User: The target is an Rv3235 family protein from Bifidobacterium pullorum: MNSDGGHEIARGVVSDDGIIHIELSKDPVSYHIVRCLADGITSEQSRSLAISSCWLVCMCTDVIRGRQTTARLQRRVTGECLQRLETLAQLMQDHVRSHRGPEDRLRFLPVVPHKLIGMFVSATTLELSAYLTIGRTQRWANLVLRRIGGRWMCTVADIG

The starting nanobody, numbered sequentially, is: EVQLLESGGGLVQPGGSLRLSCAASGRTSGAAFWAWFRQAPGKERELVSEILAGLDMYYADSVKGRFTISRDNSKNTLYLQMNSLKPEDTAVYYCNAVTMQLFSFSDYWGQGTLVTVSS

A model of the two together, with the target as the first chain:
Amino acid sequence: MNSDGGHEIARGVVSDDGIIHIELSKDPVSYHIVRCLADGITSEQSRSLAISSCWLVCMCTDVIRGRQTTARLQRRVTGECLQRLETLAQLMQDHVRSHRGPEDRLRFLPVVPHKLIGMFVSATTLELSAYLTIGRTQRWANLVLRRIGGRWMCTVADIG
Amino acid sequence: EVQLLESGGGLVQPGGSLRLSCAASGRTSGAAFWAWFRQAPGKERELVSEILAGLDMYYADSVKGRFTISRDNSKNTLYLQMNSLKPEDTAVYYCNAVTMQLFSFSDYWGQGTLVTVSS
């Protein structure tokens, strides 16, 4: 194309932008998800996965910190991912018991999500990064969701 | 907040059909997933079906092929179409929504609607 090449390039990029409202908060979570490689994924499906990913990252973070058990994750994460989260939670619990210090207080601070950035690398795989804070600590978490047995399951949760 | 109200329960013969409705009001835009649970007399509440906002439907093995979950966004209503009903489907059916809340998550439940399947 001509000088309108930017218009044609824009038509090649399919992405979804939006917000997720958090009850009792004035600060919504923003999301940006690219779908260029995912024929058949709709904008509504992308939004649904953003919402569920936001829930997942917060729940996984709280499991590792000992604020939640893994019971609510059983249908949303794979068995291997669940075992990894349980292991990390146990290691964190053991560390806190052995090395009492200022970090003990961080487990009482809530996780606060702010932004989700993701990309469908195929129609069955979503890779997503979440920006969150715990008090004044900034963290990026990484999730991989795959469609398995007719459901989207989290196969990797790397909370850092 | 989210408020949920179920309807459509009743008495039906084995092999019959019912359609349950769950009208939702309040701020539903942040709901992560929607579900139907049921509780039979003397049993624990169990998941029947779950929908991730327009993407995936999960069904318990005991209802797969007979029940269909759906959601109508324009009416803000969750449905459960129950076909080929059996006496073991007798239970109080509850609508559930899970939302993001500041510092936590909220489970919202309706009051339940009774389904009785008997000859």

Advisor: All structures and binding effects here are model predictions, with no assay behind them.

User: What do the binder mutations L52F and L55I do in the first round?

Advisor: Predicted binding is essentially unchanged, so the starting design remains the running best. F52 keeps target S52 and adds L56 and R76, while I55 keeps target Q45 but trades S48 and L49 for W152.

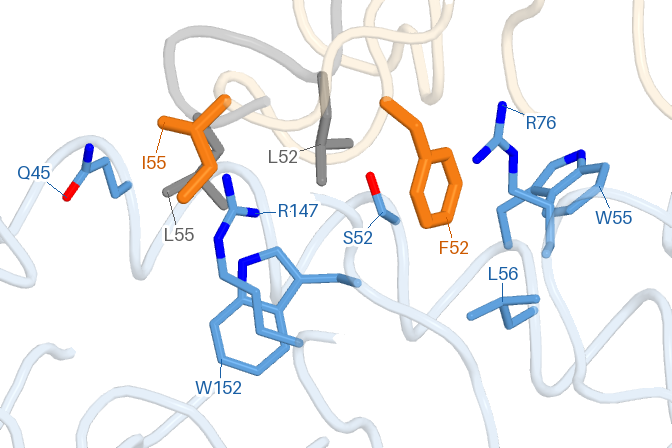
L52F and L55I near target S52 and Q45, with old side chains gray, new ones orange and target residues blue. The close-ups each come from a single predicted structure, whose polar contacts are dashed; only those that persist from model to model count as bonds in the text.

User: What about G54S, L55M and D56E?

Advisor: Predicted binding is greatly reduced. Originally, L55 rests on target Q45, S48 and L49, and D56 forms a salt bridge with target R147. The variant cannot be placed reliably, so its contacts offer no explanation.

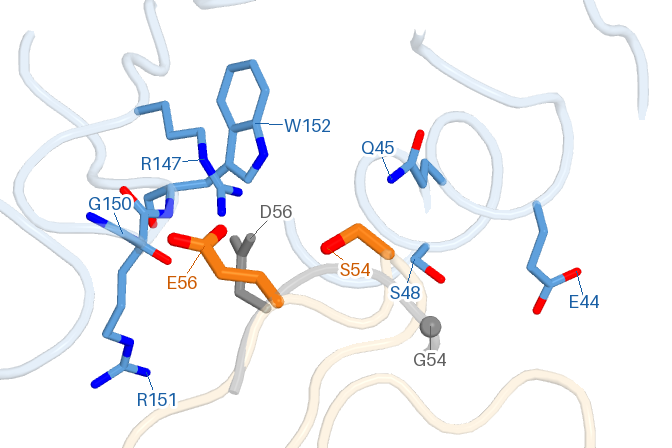
D56E and G54S, laid onto the earlier pose, near target S48 and R147.

User: And M100L with S106A?

Advisor: This pair is far superior by the score and becomes the running best. Like methionine, L100 nestles against target I22, C54 and W55 and pairs its backbone with E23. A106 gives up a hydrogen bond to target E23. Leucine may fit the hydrophobic patch better, but neither mutation is tested alone.

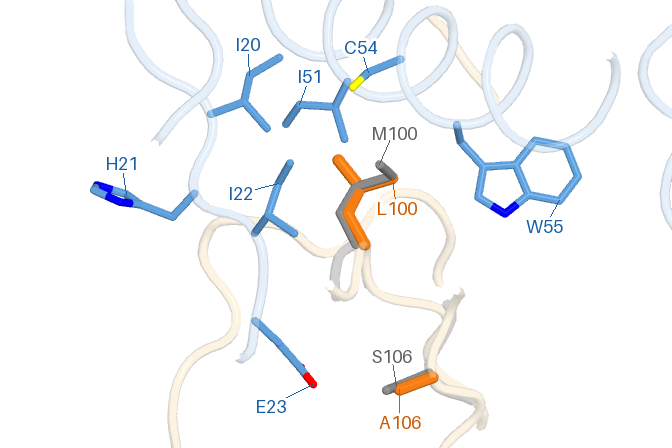
M100L and S106A near target I22, E23 and W55.

User: How do F33W and G54L fare on that background?

Advisor: They are computed to be strongly unfavorable. W33 keeps target W55 and R76 but exchanges S52 for R72. L54 meets target E44 and loses glycine's backbone hydrogen bond to S48. The added bulk may fit poorly against these helices.

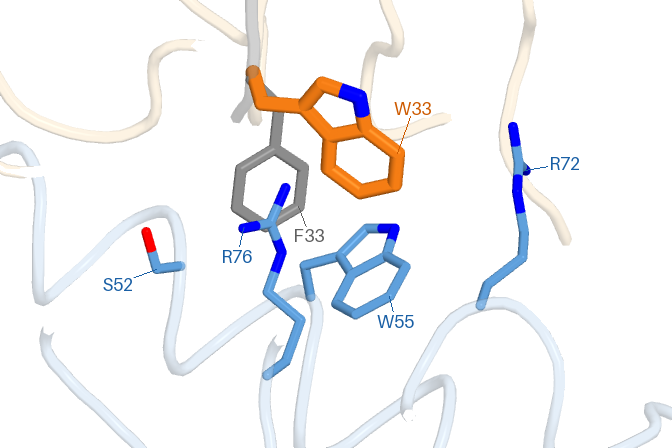
F33W among target S52, W55, R72 and R76.

User: What happens with F33L and F105Y?

Advisor: A much weaker binder is expected. Y105 adds hydrogen bonds to target D62 and the backbone of C58 and M59, but L33 loses target S52 and R76, keeping only W55. The new bonds may not repay the lost packing or the cost of burying a hydroxyl.

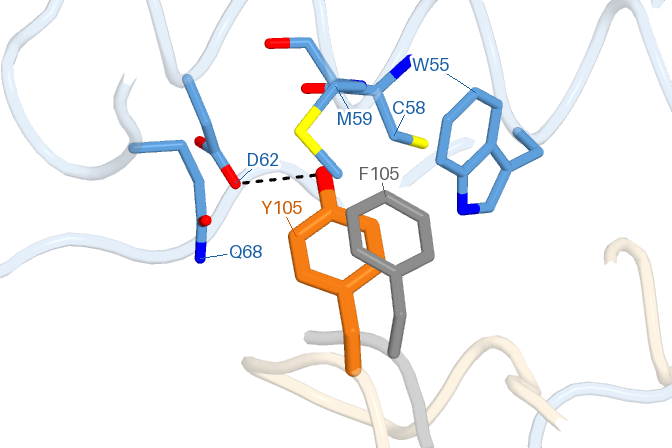
F105Y beside target C58, M59 and D62.

User: And S29R, F33W and F105M together?

Advisor: Predicted binding is reduced. R29 loses serine's backbone hydrogen bond to target R47, and W33 leaves target S52 and R76 for L56, M59 and R72. M105 retains the ring's partners and adds backbone bonds to target D62 and Q68. The whole binder shifts, obscuring any single cause.

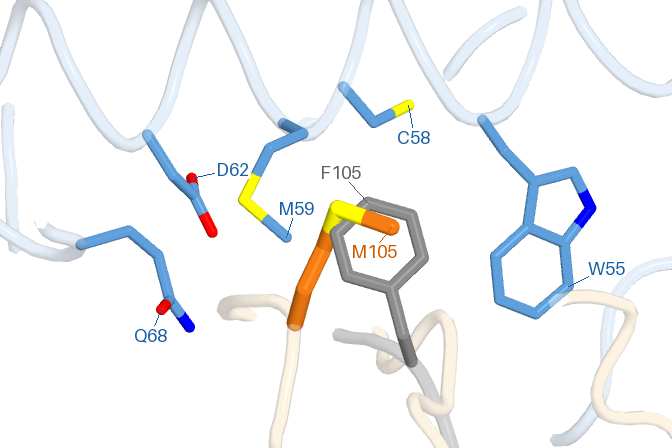
F105M near target W55, D62 and Q68.

User: What comes of G54E, V98E and F103G?

Advisor: Predicted binding is improved, and all three join the running best. Where valine made little contact, E98 forms a salt bridge with target R76. G103 swaps packing against target P110 for a backbone hydrogen bond to R67. These gains plausibly outweigh placing E54 near the like charge of target E44.

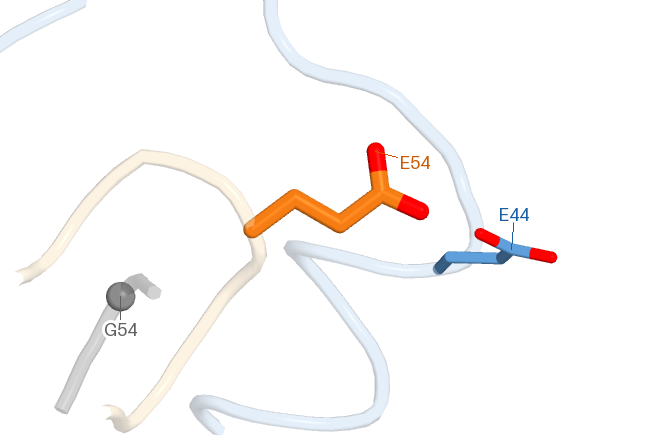
G54E near target E44, with the old binder laid onto the new pose.

User: How about A32V with Q101R?

Advisor: The pair is inferior by the score. V32 gains target I51 but loses a backbone hydrogen bond to S52. R101 turns glutamine's hydrogen bond with target E23 into a salt bridge, which need not help, since pairing charges means stripping away water.

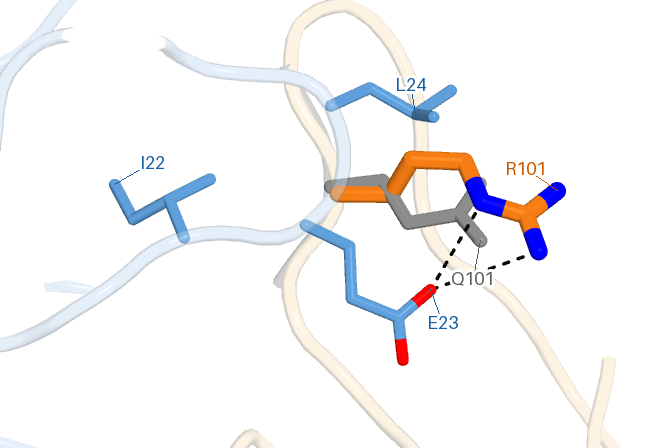
Q101R beside target E23 and L24.

User: And A32V with L52F?

Advisor: This is expected to be a stronger binder and becomes the running best. V32 again touches target I51 and W55, while F52 reaches beyond target S52 to W55 and R76, both good partners for an aromatic ring. Each mutation appeared earlier in a pair that brought no gain, so context seems to matter.

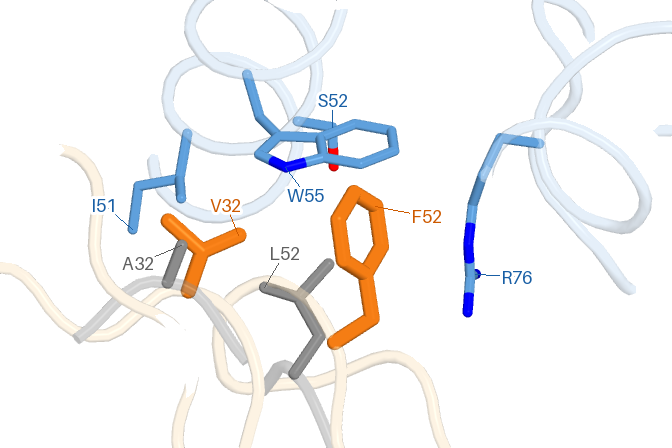
L52F and A32V near target I51, W55 and R76, with the old binder laid onto the new pose.

User: What do V32F, F52H and L102Q do from there?

Advisor: Predicted binding is sharply reduced. F32 loses target I51 and W55, and H52 replaces broad packing with a hydrogen bond to target S52. Q102 keeps its backbone pairing but loses target L24 and V112. Lost hydrophobic contact is a likely cause.

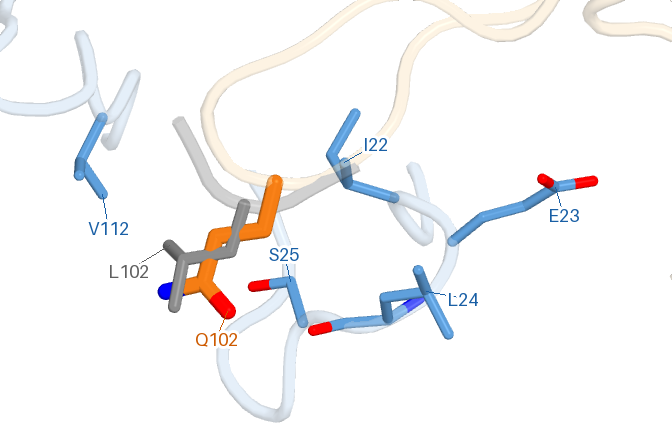
L102Q near target L24, S25 and V112.

User: What about F52R and Y58V?

Advisor: They are far inferior by the score. R52 abandons target S52, W55 and R76 to bond with the backbone of W152, while V58 moves from target R75 to R151. A positive charge may be unwelcome among these arginines.

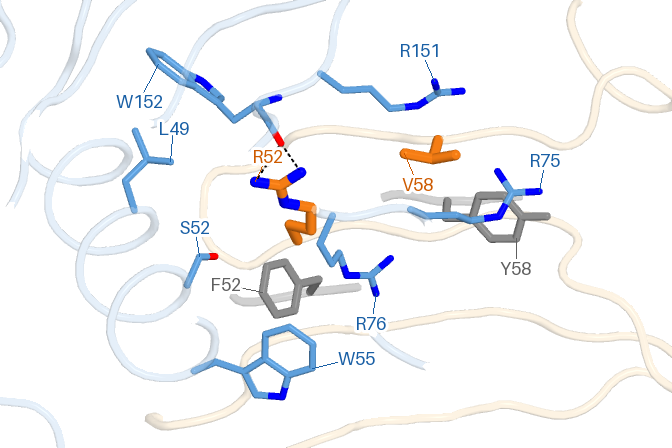
F52R and Y58V among target W55, R75, R76 and W152.

User: And T99S with L102I?

Advisor: Predicted binding is about the same, and the running best stays. S99 preserves the hydrogen bond to target E23, and I102 still touches target L24, S25 and V112. Both retain the original chemistry, which probably explains the tolerance.

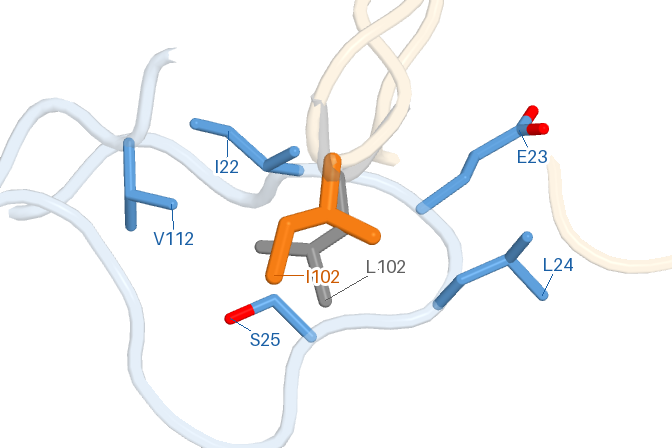
L102I near target L24, S25 and V112.

User: How does a round with D56S and F105I go?

Advisor: It is computed to be unfavorable. In the running best, D56 forms salt bridges with target R76 and R151, which neutral serine cannot replace, despite bonding to the backbone of target W152. I105 trades target C58 for R72. Either change could be responsible.

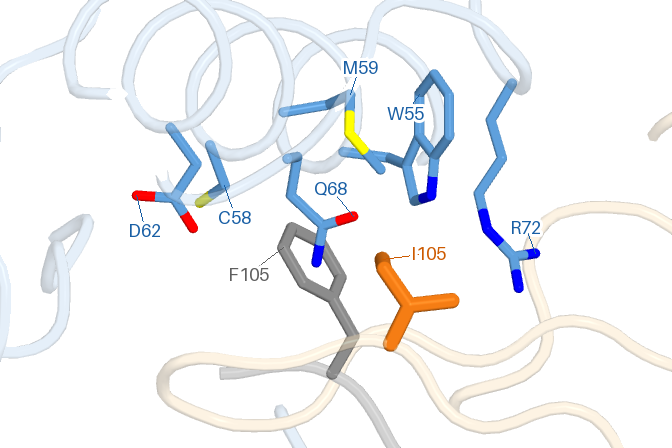
F105I near target W55, C58 and R72.

User: What of E54G and Q101R?

Advisor: A weaker binder is expected. In the running best's current pose, E54 forms a salt bridge with target R47 and touches I51, and glycine loses both. R101 again pairs with target E23 in a variant that falls short, though it is not tested alone.

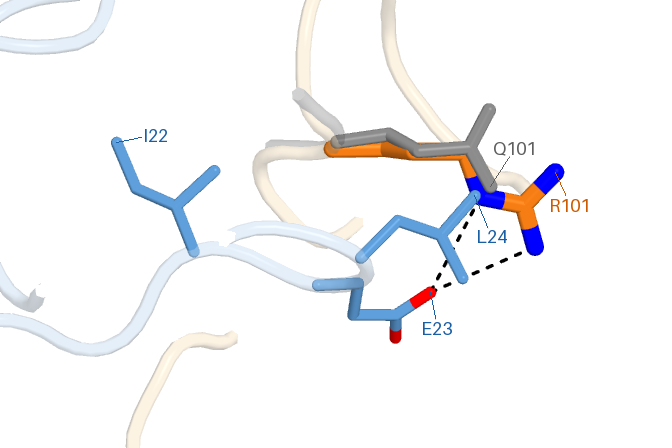
Q101R alongside target I22, E23 and L24.

User: And E50Q with E54Y?

Advisor: Predicted binding is greatly reduced. Q50 makes only hydrogen bonds where glutamate had salt bridges with target R75 and R76. Y54 leaves target R47 and I51 for Q45. Removing two acids probably weakens attraction to this arginine-rich surface.

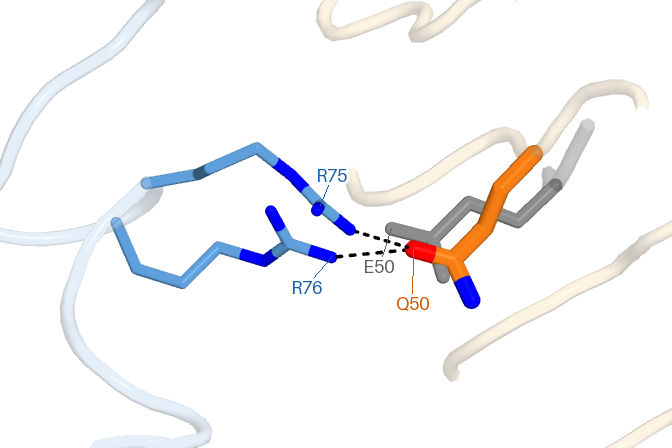
E50Q beside target R75 and R76.

User: What follows from A53S, F105W and Y108W?

Advisor: The set is computed to be highly unfavorable. S53 adds a hydrogen bond to target S52, and W105 keeps target W55, C58 and M59. However, W108 loses tyrosine's hydrogen bond to target E23, and binder E54 parts from target R47. The larger side chains may disturb the fit.

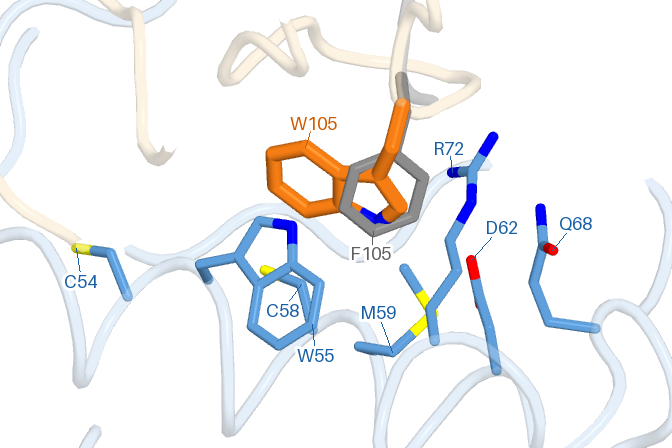
F105W near target W55, C58 and M59.

User: How about V32L, F33Q and Q101K?

Advisor: This variant is far inferior by the score. L32 keeps valine's partners, but Q33 loses the aromatic contact with target W55, and K101 loses the hydrogen bond to target E23 without gaining a salt bridge. Both losses may contribute.

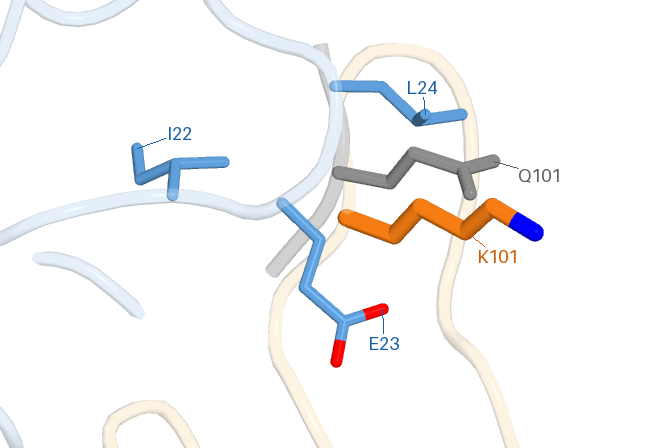
Q101K beside target E23 and L24.

User: Which design is best overall, and what does this target want?

Advisor: The best carries A32V, L52F, G54E, V98E, M100L, F103G and S106A. It is expected to be a much stronger binder than the start, and its interface is confidently modelled.

Its sequence is: EVQLLESGGGLVQPGGSLRLSCAASGRTSGAVFWAWFRQAPGKERELVSEIFAELDMYYADSVKGRFTISRDNSKNTLYLQMNSLKPEDTAVYYCNAETLQLGSFADYWGQGTLVTVSS

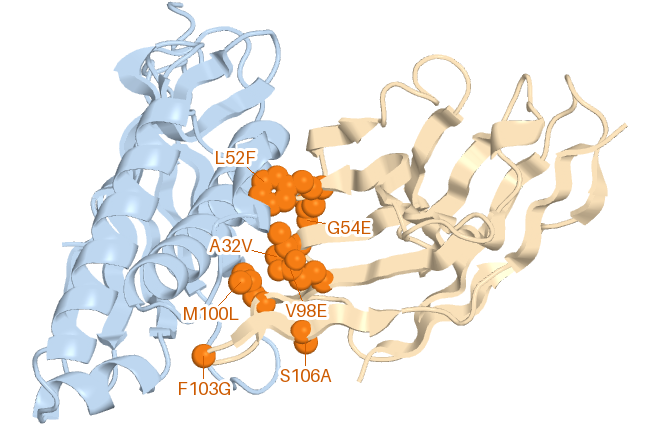
The final complex, with the target pale blue, the binder pale orange and side chains that differ from the start as orange spheres.

The predictions favor hydrophobic packing around target W55, supplied by the binder's aliphatic V32 and L100 and aromatic F33, F52 and F105. Along the target's E23 loop, they favor backbone pairing from binder L100 and L102, with isoleucine tolerated at 102, and hydrogen bonds from binder T99, Q101 and Y108.

They also favor binder acids facing the target's arginines: E50 with R75 and R76, E54 with R47, D56 with R76 and R151, and E98 and D107 with R72.

The changes to avoid appear to be neutralizing binder positions 50, 54 or 56, replacing F33 or F105, making 52 or 102 polar, and putting a positive charge at 101. Because every round combines mutations, these preferences for single positions remain inferences.